# Substitutions in a minibinder against a biotin/lipoyl attachment protein

Target, a biotin/lipoyl attachment protein from Eubacteriales: MSAKTYHIKLNGKVYEVEIEEVQKGQNPKPTVQNSAPQSKKEVATTQNSSGESVEAPMPGTIVNIMVKNGDQVKKGQVIAILEAMKMENEIVAPTDGTVISVDIEKGQNVNLGDSLVQIG

Starting binder, 70 residues: SPRRRERRLLQRYFRLFSYLIDREDDEAAERAFREFERRFRNSPDPFVRRAYENFERNFRRFMRRRRRAQ

Co-folded model of the target and the binder:
């Protein structure tokens, strides 16, 4: 079994973290790609009319969604649960407002920065 | 761009936390969190600040529960 050491250089310091890798060749190509290539949605992220987008603060999987279009929310109110790093991460509204749209579904995988909810 | 670099560094920290939490190396996780806080707490990028605040809240809750279970 071999382990790899990772170096993270922060502010002039280097931190060493040893990570044991499973021999997994996770070269991500095989899994197909069911690639949802069909969602050319990446182009449509512009003009959101008037809302503030709540974006995924980390990659993970949506476990629960606590709001729906039209709901009033307050700053700090939990609007979704994202599972990442063996934690259920509560995602909260960054401001008061009304939910304009919910851009996610339960079970959906999200990446850093993906839109979750629009609040206006 | 500086924002893109900062967000990539943020992802690298999330990988580090994932590894440390999985191995239950709480001392290293807390050390990593202090550097994470210093680096991102006051980022000029609002997205990064919100990601910091979200992670801080959830990480502290998680670590409290882990200590209690021990």
């Amino acid at each position: 079994m071999s382990a790899k050491t990772y170096h993270i250089k922060l502010n002039g310091k280097v931190y060493e973290v040893e990570i044991e890798e499973v021999q997994k060749g996770q070269n991500p190509k095989p899994t197909v790609q069911n690639s949802a290539p069909q969602s050319k949605k990446e182009v449509a992220t512009t003009q959101n009319s008037s809302g503030e987008s709540v974006e995924a603060p980390m990659p993970g999987t949506i476990v629960n969604i606590m709001v729906k279009n039209g709901d009033q929310v307050k700053k700090g109110q939990v609007i979704a649960i994202l599972e990442a790093m063996k934690m259920e991460n509560e995602i909260v509204a960054p401001t008061d407002g009304t939910v304009i749209s919910v851009d996610i579904e339960k079970g959906q995988n999200v990446n850093l920065g993906d839109s979750l909810v629009q609040i206006g | 761009s500086p924002r893109r670099r900062e967000r990539r560094l943020l992802q690298r920290y999330f990988r580090l936390f994932s590894y440390l939490i999985d191995r239950e190396d709480d001392e290293a996780a807390e050390r990593a969190f202090r550097e994470f806080e210093r680096r991102f707490r006051n980022s000029p990028d609002p997205f990064v600040r919100r990601a910091y605040e979200n992670f801080e809240r959830n990480f502290r809750r998680f670590m409290r529960r882990r200590r209690r279970a021990q």

The site combined target loops bearing Pro57, Met58, Met85 and Leu112 with strand residues including Met87, Glu90 and Val92. Binder helix 3 covered much of this surface. Helix 1 shared it and also reached target Ile8, Leu10 and Val17, while helix 2 touched target Leu10.

All structures were predicted, and the binding outcomes were computed from them rather than measured. Each candidate was made from the reference, the best design up to that point, and compared with it.

## A51L

Due to A51L, the predicted interaction was severely undermined. Ala51, in binder helix 3, had rested against target Pro57. Leucine kept that contact, but binder Phe47 lost target Ala56 and binder Arg57 lost target Val92, although binder Ile21 gained target Met87. The larger side chain probably crowded a closely fitting part of the interface.

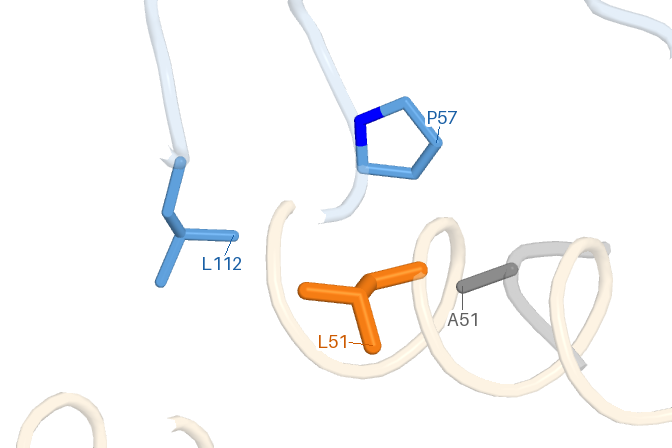
A51L beside target Pro57 and Leu112, with the old side chain in gray, the new one in orange and target residues in blue. Throughout, dashed lines are the polar contacts of just the one model drawn; the description keeps to bonds found in a majority of the models.

## S18V

With S18V, the binder was predicted to hold the target less tightly. Serine and valine at this helix 1 position both only grazed target Met85, so the contacts did not explain the decline.

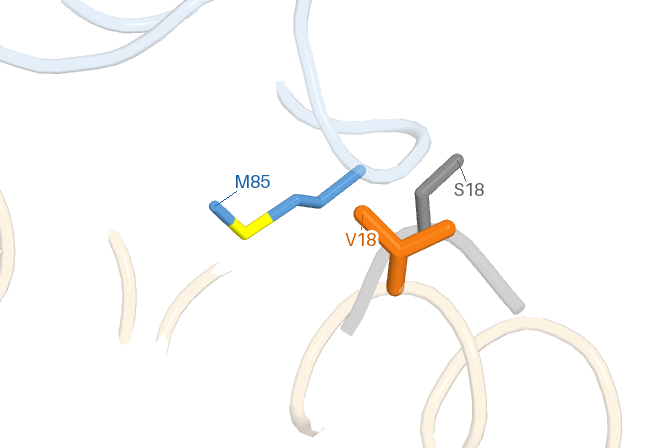
S18V beside target Met85.

## P46K

Our model suggested that P46K enhanced recognition of the target. Pro46 in binder helix 3 had made no lasting contact, whereas lysine formed a salt bridge with target Glu52. Pairing a long, positive side chain with this carboxylate plausibly supplied the gain, though removing proline may also have affected the helix. This candidate became the reference.

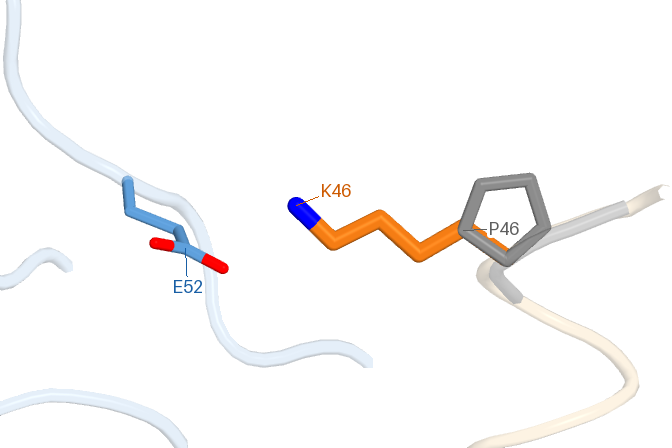
P46K beside target Glu52, with the old binder laid onto the new pose.

## A51S

Next to the reference, the A51S variant was predicted to bind worse. Serine stayed against target Pro57 and added a hydrogen bond to its backbone, while binder Arg57 lost target Val92. In this background, the new bond may not have repaid the cost of removing a hydroxyl from water.

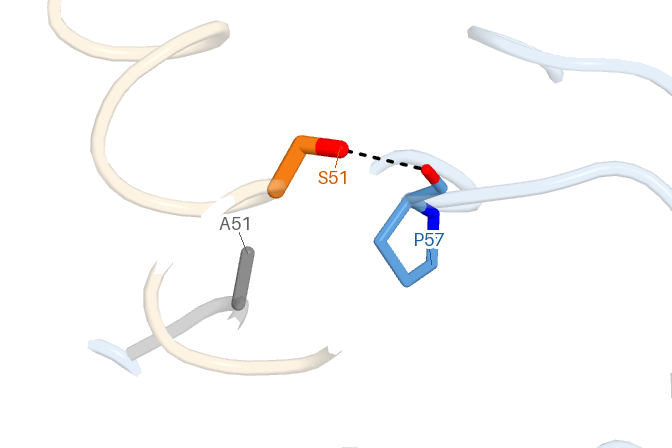
A51S beside target Pro57.

## E27R

The modelled interaction was undisturbed by E27R. Neither glutamate nor arginine at this helix 2 position engaged the target consistently, which probably explained why reversing the charge mattered little. The substitution was not kept.

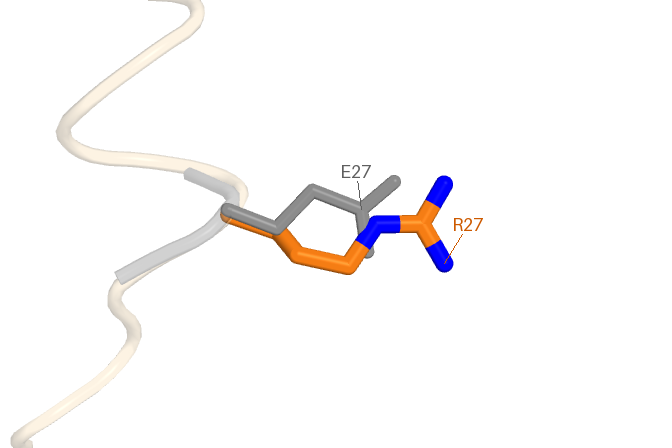
E27R, with no target residue near enough to be drawn.

## R50Y

With R50Y, the binder appeared in the prediction to bind more tightly. Arg50 in binder helix 3 had formed a salt bridge with target Glu52 and touched Pro94. Tyrosine gave up the bridge, lay against target Pro57 and Pro94, and hydrogen-bonded to the backbone of Val92. Its ring likely suited the nonpolar faces of the prolines.

Elsewhere, binder Phe14 gained target Pro59, binder Ile21 gained target Met87, and binder Asn54 moved its hydrogen bond from the backbone of target Glu90 to that of Val92. R50Y joined P46K in the reference.

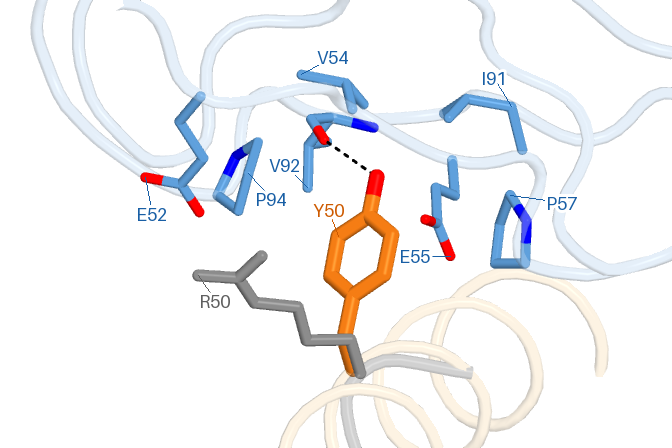
R50Y among target Glu52, Pro57, Val92 and Pro94.

## R31E and Y50R

Our model suggested that R31E with Y50R hindered recognition of the target. In binder helix 2, Arg31 had touched target Leu10, whereas glutamate formed a salt bridge with target Lys13. Binder Arg50 recovered its bridge to target Glu52 but lacked tyrosine's contacts with Pro57 and Val92. Undoing the earlier gain was a likely cause, although R31E was not tested alone. Neither substitution was kept.

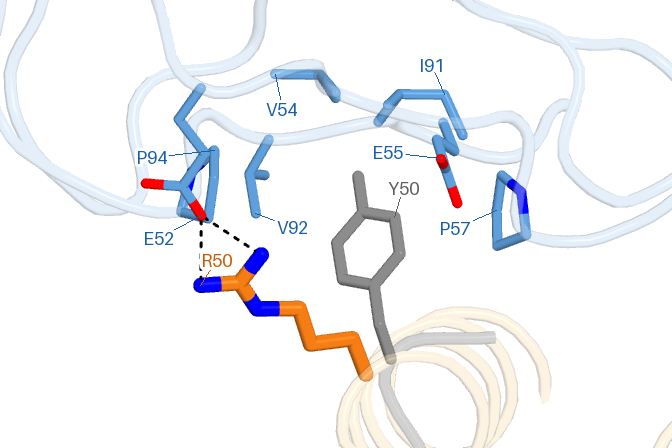
Y50R among target Glu52, Pro57, Val92 and Pro94.

## Y50L

Next to the reference, the Y50L variant was predicted to bind far worse. Leucine retained none of tyrosine's contacts with target Pro57, Val92 and Pro94. Binder Phe14 also lost target Pro59, and the hydrogen bond from binder Asn54 returned to target Glu90. Hydrophobicity alone seemed insufficient here, perhaps because leucine lacked the reach of tyrosine or arginine.

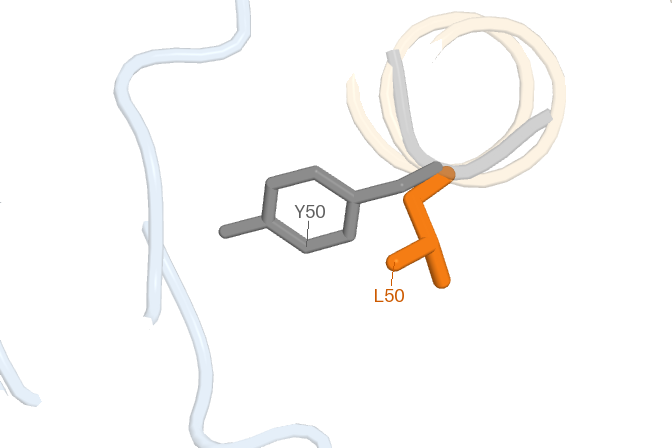
Y50L, with the old binder laid onto the new pose and no target residue near enough to be drawn.

## R15E

R15E left the computed interaction essentially undisturbed. Arg15 in binder helix 1 had only brushed target Ile19, and glutamate made no persistent contact. Binder Ala32 also lost target Leu10. Position 15 appeared peripheral, and arginine was retained.

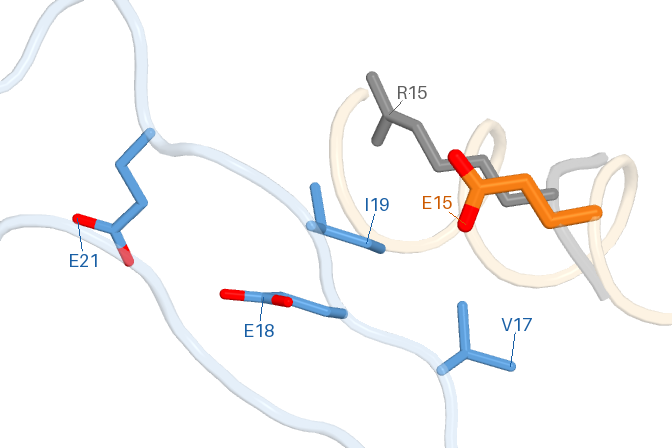
R15E near target Val17, Glu18, Ile19 and Glu21.

## L20K and R61H

With L20K and R61H, the binder was predicted to bind much less tightly. Leu20 in binder helix 1 had lain against target Tyr15, and Arg61 in helix 3 had formed a salt bridge with target Glu90. Neither replacement maintained a contact. The pose shifted, with binder Leu16 leaving target Ile8 and Tyr15, and binder Ser18 leaving target Met85. Because nonpolar packing and a charge pair disappeared together, the loss could not be assigned to either substitution.

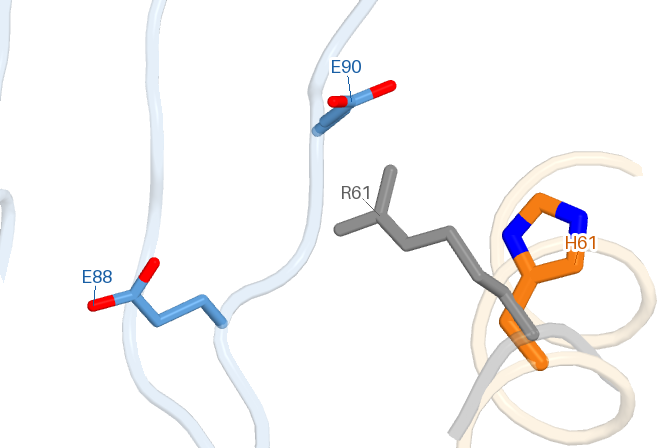
R61H near target Glu88 and Glu90.

## R57D

Our model suggested that R57D did not affect recognition of the target. Arg57 in binder helix 3 had hydrogen-bonded to the backbone of target Glu90 and touched Val92. The shorter, acidic aspartate did neither, implying that these contacts contributed little. The reference was unchanged.

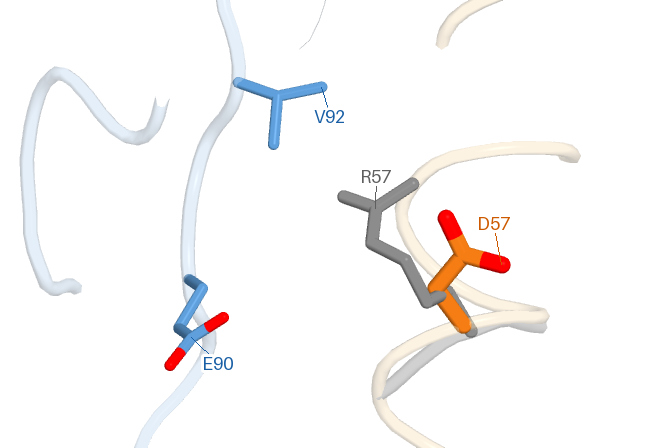
R57D near target Glu90 and Val92.

## R12M

Next to the reference, the R12M variant was predicted to bind about equally well. Arg12 in binder helix 1 had skimmed target Ile8 and Ile19, while methionine settled against target Tyr6, Ile8, Val17 and Ile19. However, binder Ser18 and Ile21 lost target Met85 and Met87, respectively. A better match to the nonpolar strand residues may have been offset further along the helix, and R12M was not kept.

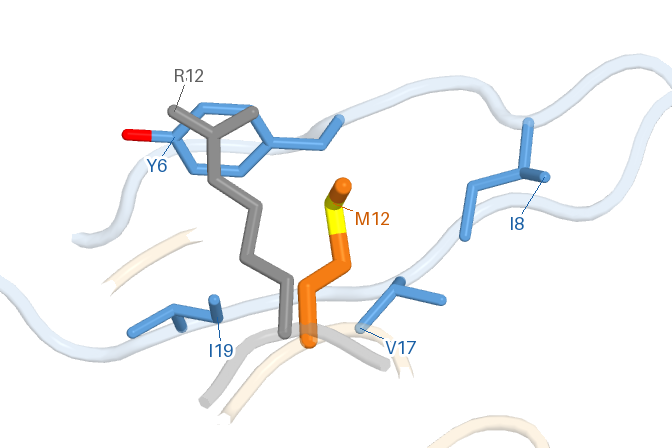
R12M among target Tyr6, Ile8, Val17 and Ile19.

## R57P

The predicted interaction was undisturbed by R57P. Like aspartate, proline gave up arginine's contacts with target Glu90 and Val92. Binder Ile21 moved from target Met87 to Lys86, and binder Ser18 lost target Met85. Although proline often disrupts helices, no net penalty emerged, again suggesting that this arginine was dispensable. The reference stayed the same.

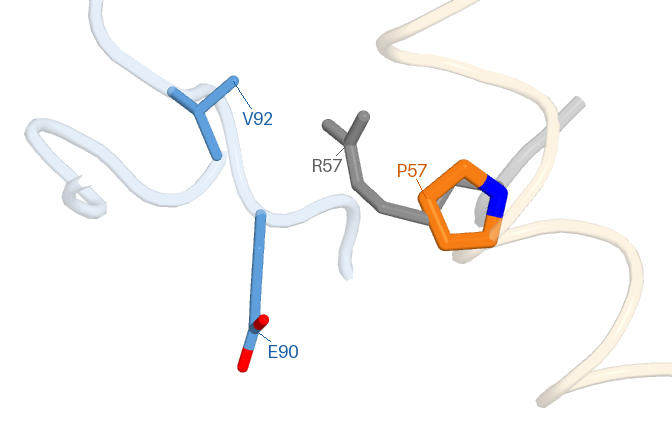
R57P near target Glu90 and Val92.

## Q11L and N54I

With Q11L and N54I, the modelled binder held the target more tightly. Gln11 in binder helix 1 had scarcely reached target Leu112, whereas leucine lay against both Pro59 and Leu112. In helix 3, binder Ile54 kept asparagine's contact with target Pro57 and replaced its hydrogen bond to the Val92 backbone with packing against Ile91 and Val92. Binder Phe14 lost target Pro59.

Both substitutions put nonpolar side chains on nonpolar target surface, so either or both could have helped. They were carried forward together.

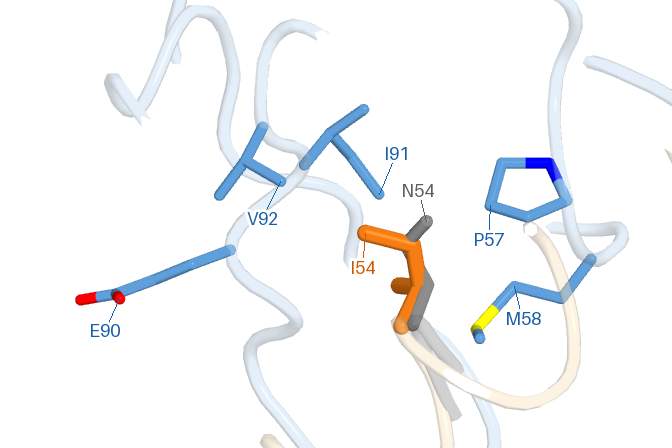
N54I among target Pro57, Met58, Glu90, Ile91 and Val92.

## F47L and I54N

Our model suggested that F47L with I54N left recognition about the same. Phe47 in binder helix 3 had spanned target Glu55, Ala56, Pro57, Leu112 and Gly113, of which leucine kept only Leu112. Binder Asn54 traded isoleucine's packing on target Ile91 and Val92 for the earlier backbone hydrogen bond, and binder Phe55 lost target Met58.

New contacts from binder Arg7, Arg15 and Arg57 to target Leu112, Tyr6 and Glu90, respectively, may have compensated. Neither substitution was adopted.

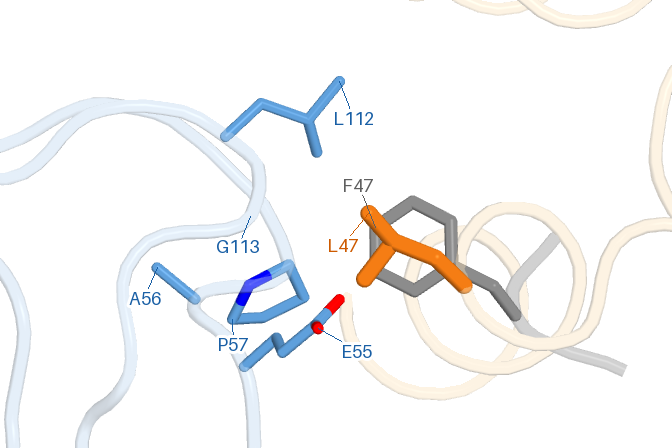
F47L among target Glu55, Ala56, Pro57, Leu112 and Gly113.

## A51M

Due to A51M, the computed interaction was undermined. Methionine touched target Pro57 as alanine had, but binder Leu10 lost target Leu112. Binder Arg7 gained that partner, and binder Phe14 regained target Pro59. As with leucine at position 51, extra bulk probably disturbed the fit, and alanine was retained.

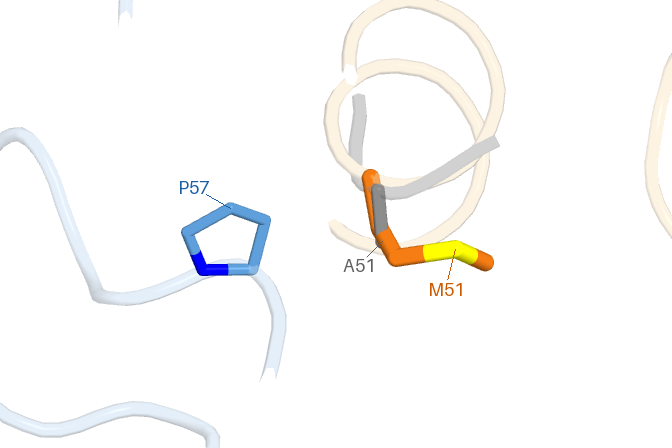
A51M beside target Pro57, with the old binder laid onto the new pose.

## Y50F and A51S

Next to the reference, the variant with Y50F and A51S was predicted to bind about equally well. Phenylalanine preserved tyrosine's packing against target Val54, Pro57 and Pro94 but lost the hydrogen bond to Val92. Serine kept alanine's contact with target Pro57 and again bonded to its backbone.

This suggested that the ring at binder position 50 mattered more than its hydroxyl. However, A51S alone had been unfavorable in an earlier reference, so compensation between the substitutions or an effect of the changed background remained possible. The pair was not kept.

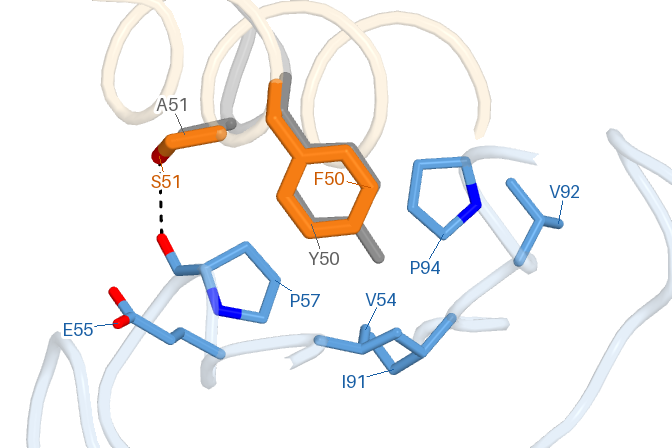
Y50F and A51S among target Val54, Pro57, Val92 and Pro94.

## Final design

The best design carried Q11L, P46K, R50Y and N54I. It was predicted to bind far better than the starting binder, and its interface was modelled with confidence.

Final sequence: SPRRRERRLLLRYFRLFSYLIDREDDEAAERAFREFERRFRNSPDKFVRYAYEIFERNFRRFMRRRRRAQ

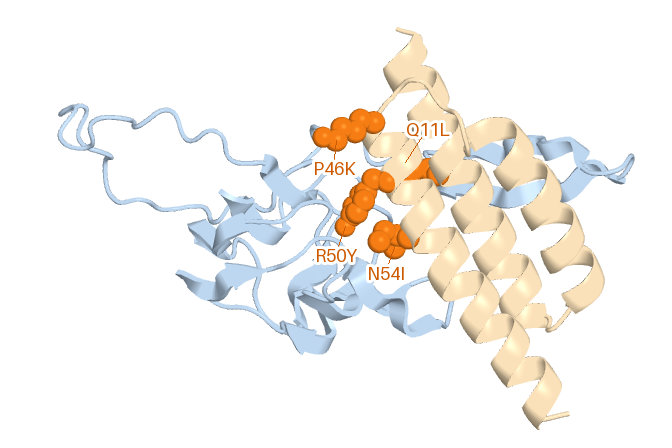
The final complex, with the target in pale blue, the binder in pale orange and side chains that differ from the start as orange spheres.

## What the predictions favored

The predictions favored close nonpolar packing around target Pro57, with charge pairs nearby. Binder position 50 did best with an aromatic ring reaching target Pro57 and Pro94, and position 51 with a small alanine. Lysine at binder position 46 was favored opposite target Glu52. Binder Leu11 and Ile54 were favored as a pair, the first meeting target Pro59 and Leu112, the second Pro57, Ile91 and Val92.

Binder Phe14, Phe55 and Phe62 covered the target's methionines at the site, and binder Asp22 paired with target Lys86, but these positions were not varied. Binder Phe47 made broad contact, yet leucine was tolerated there alongside I54N. The substitutions tried at binder positions 12, 15, 27 and 57 made little difference, even when contacts appeared or vanished.

The predictions argued against bulky side chains at binder position 51, leucine at 50 and valine at 18, while serine at 51 depended on context. They also strongly disfavored giving up both the nonpolar contact of binder Leu20 with target Tyr15 and the salt bridge from binder Arg61 to target Glu90.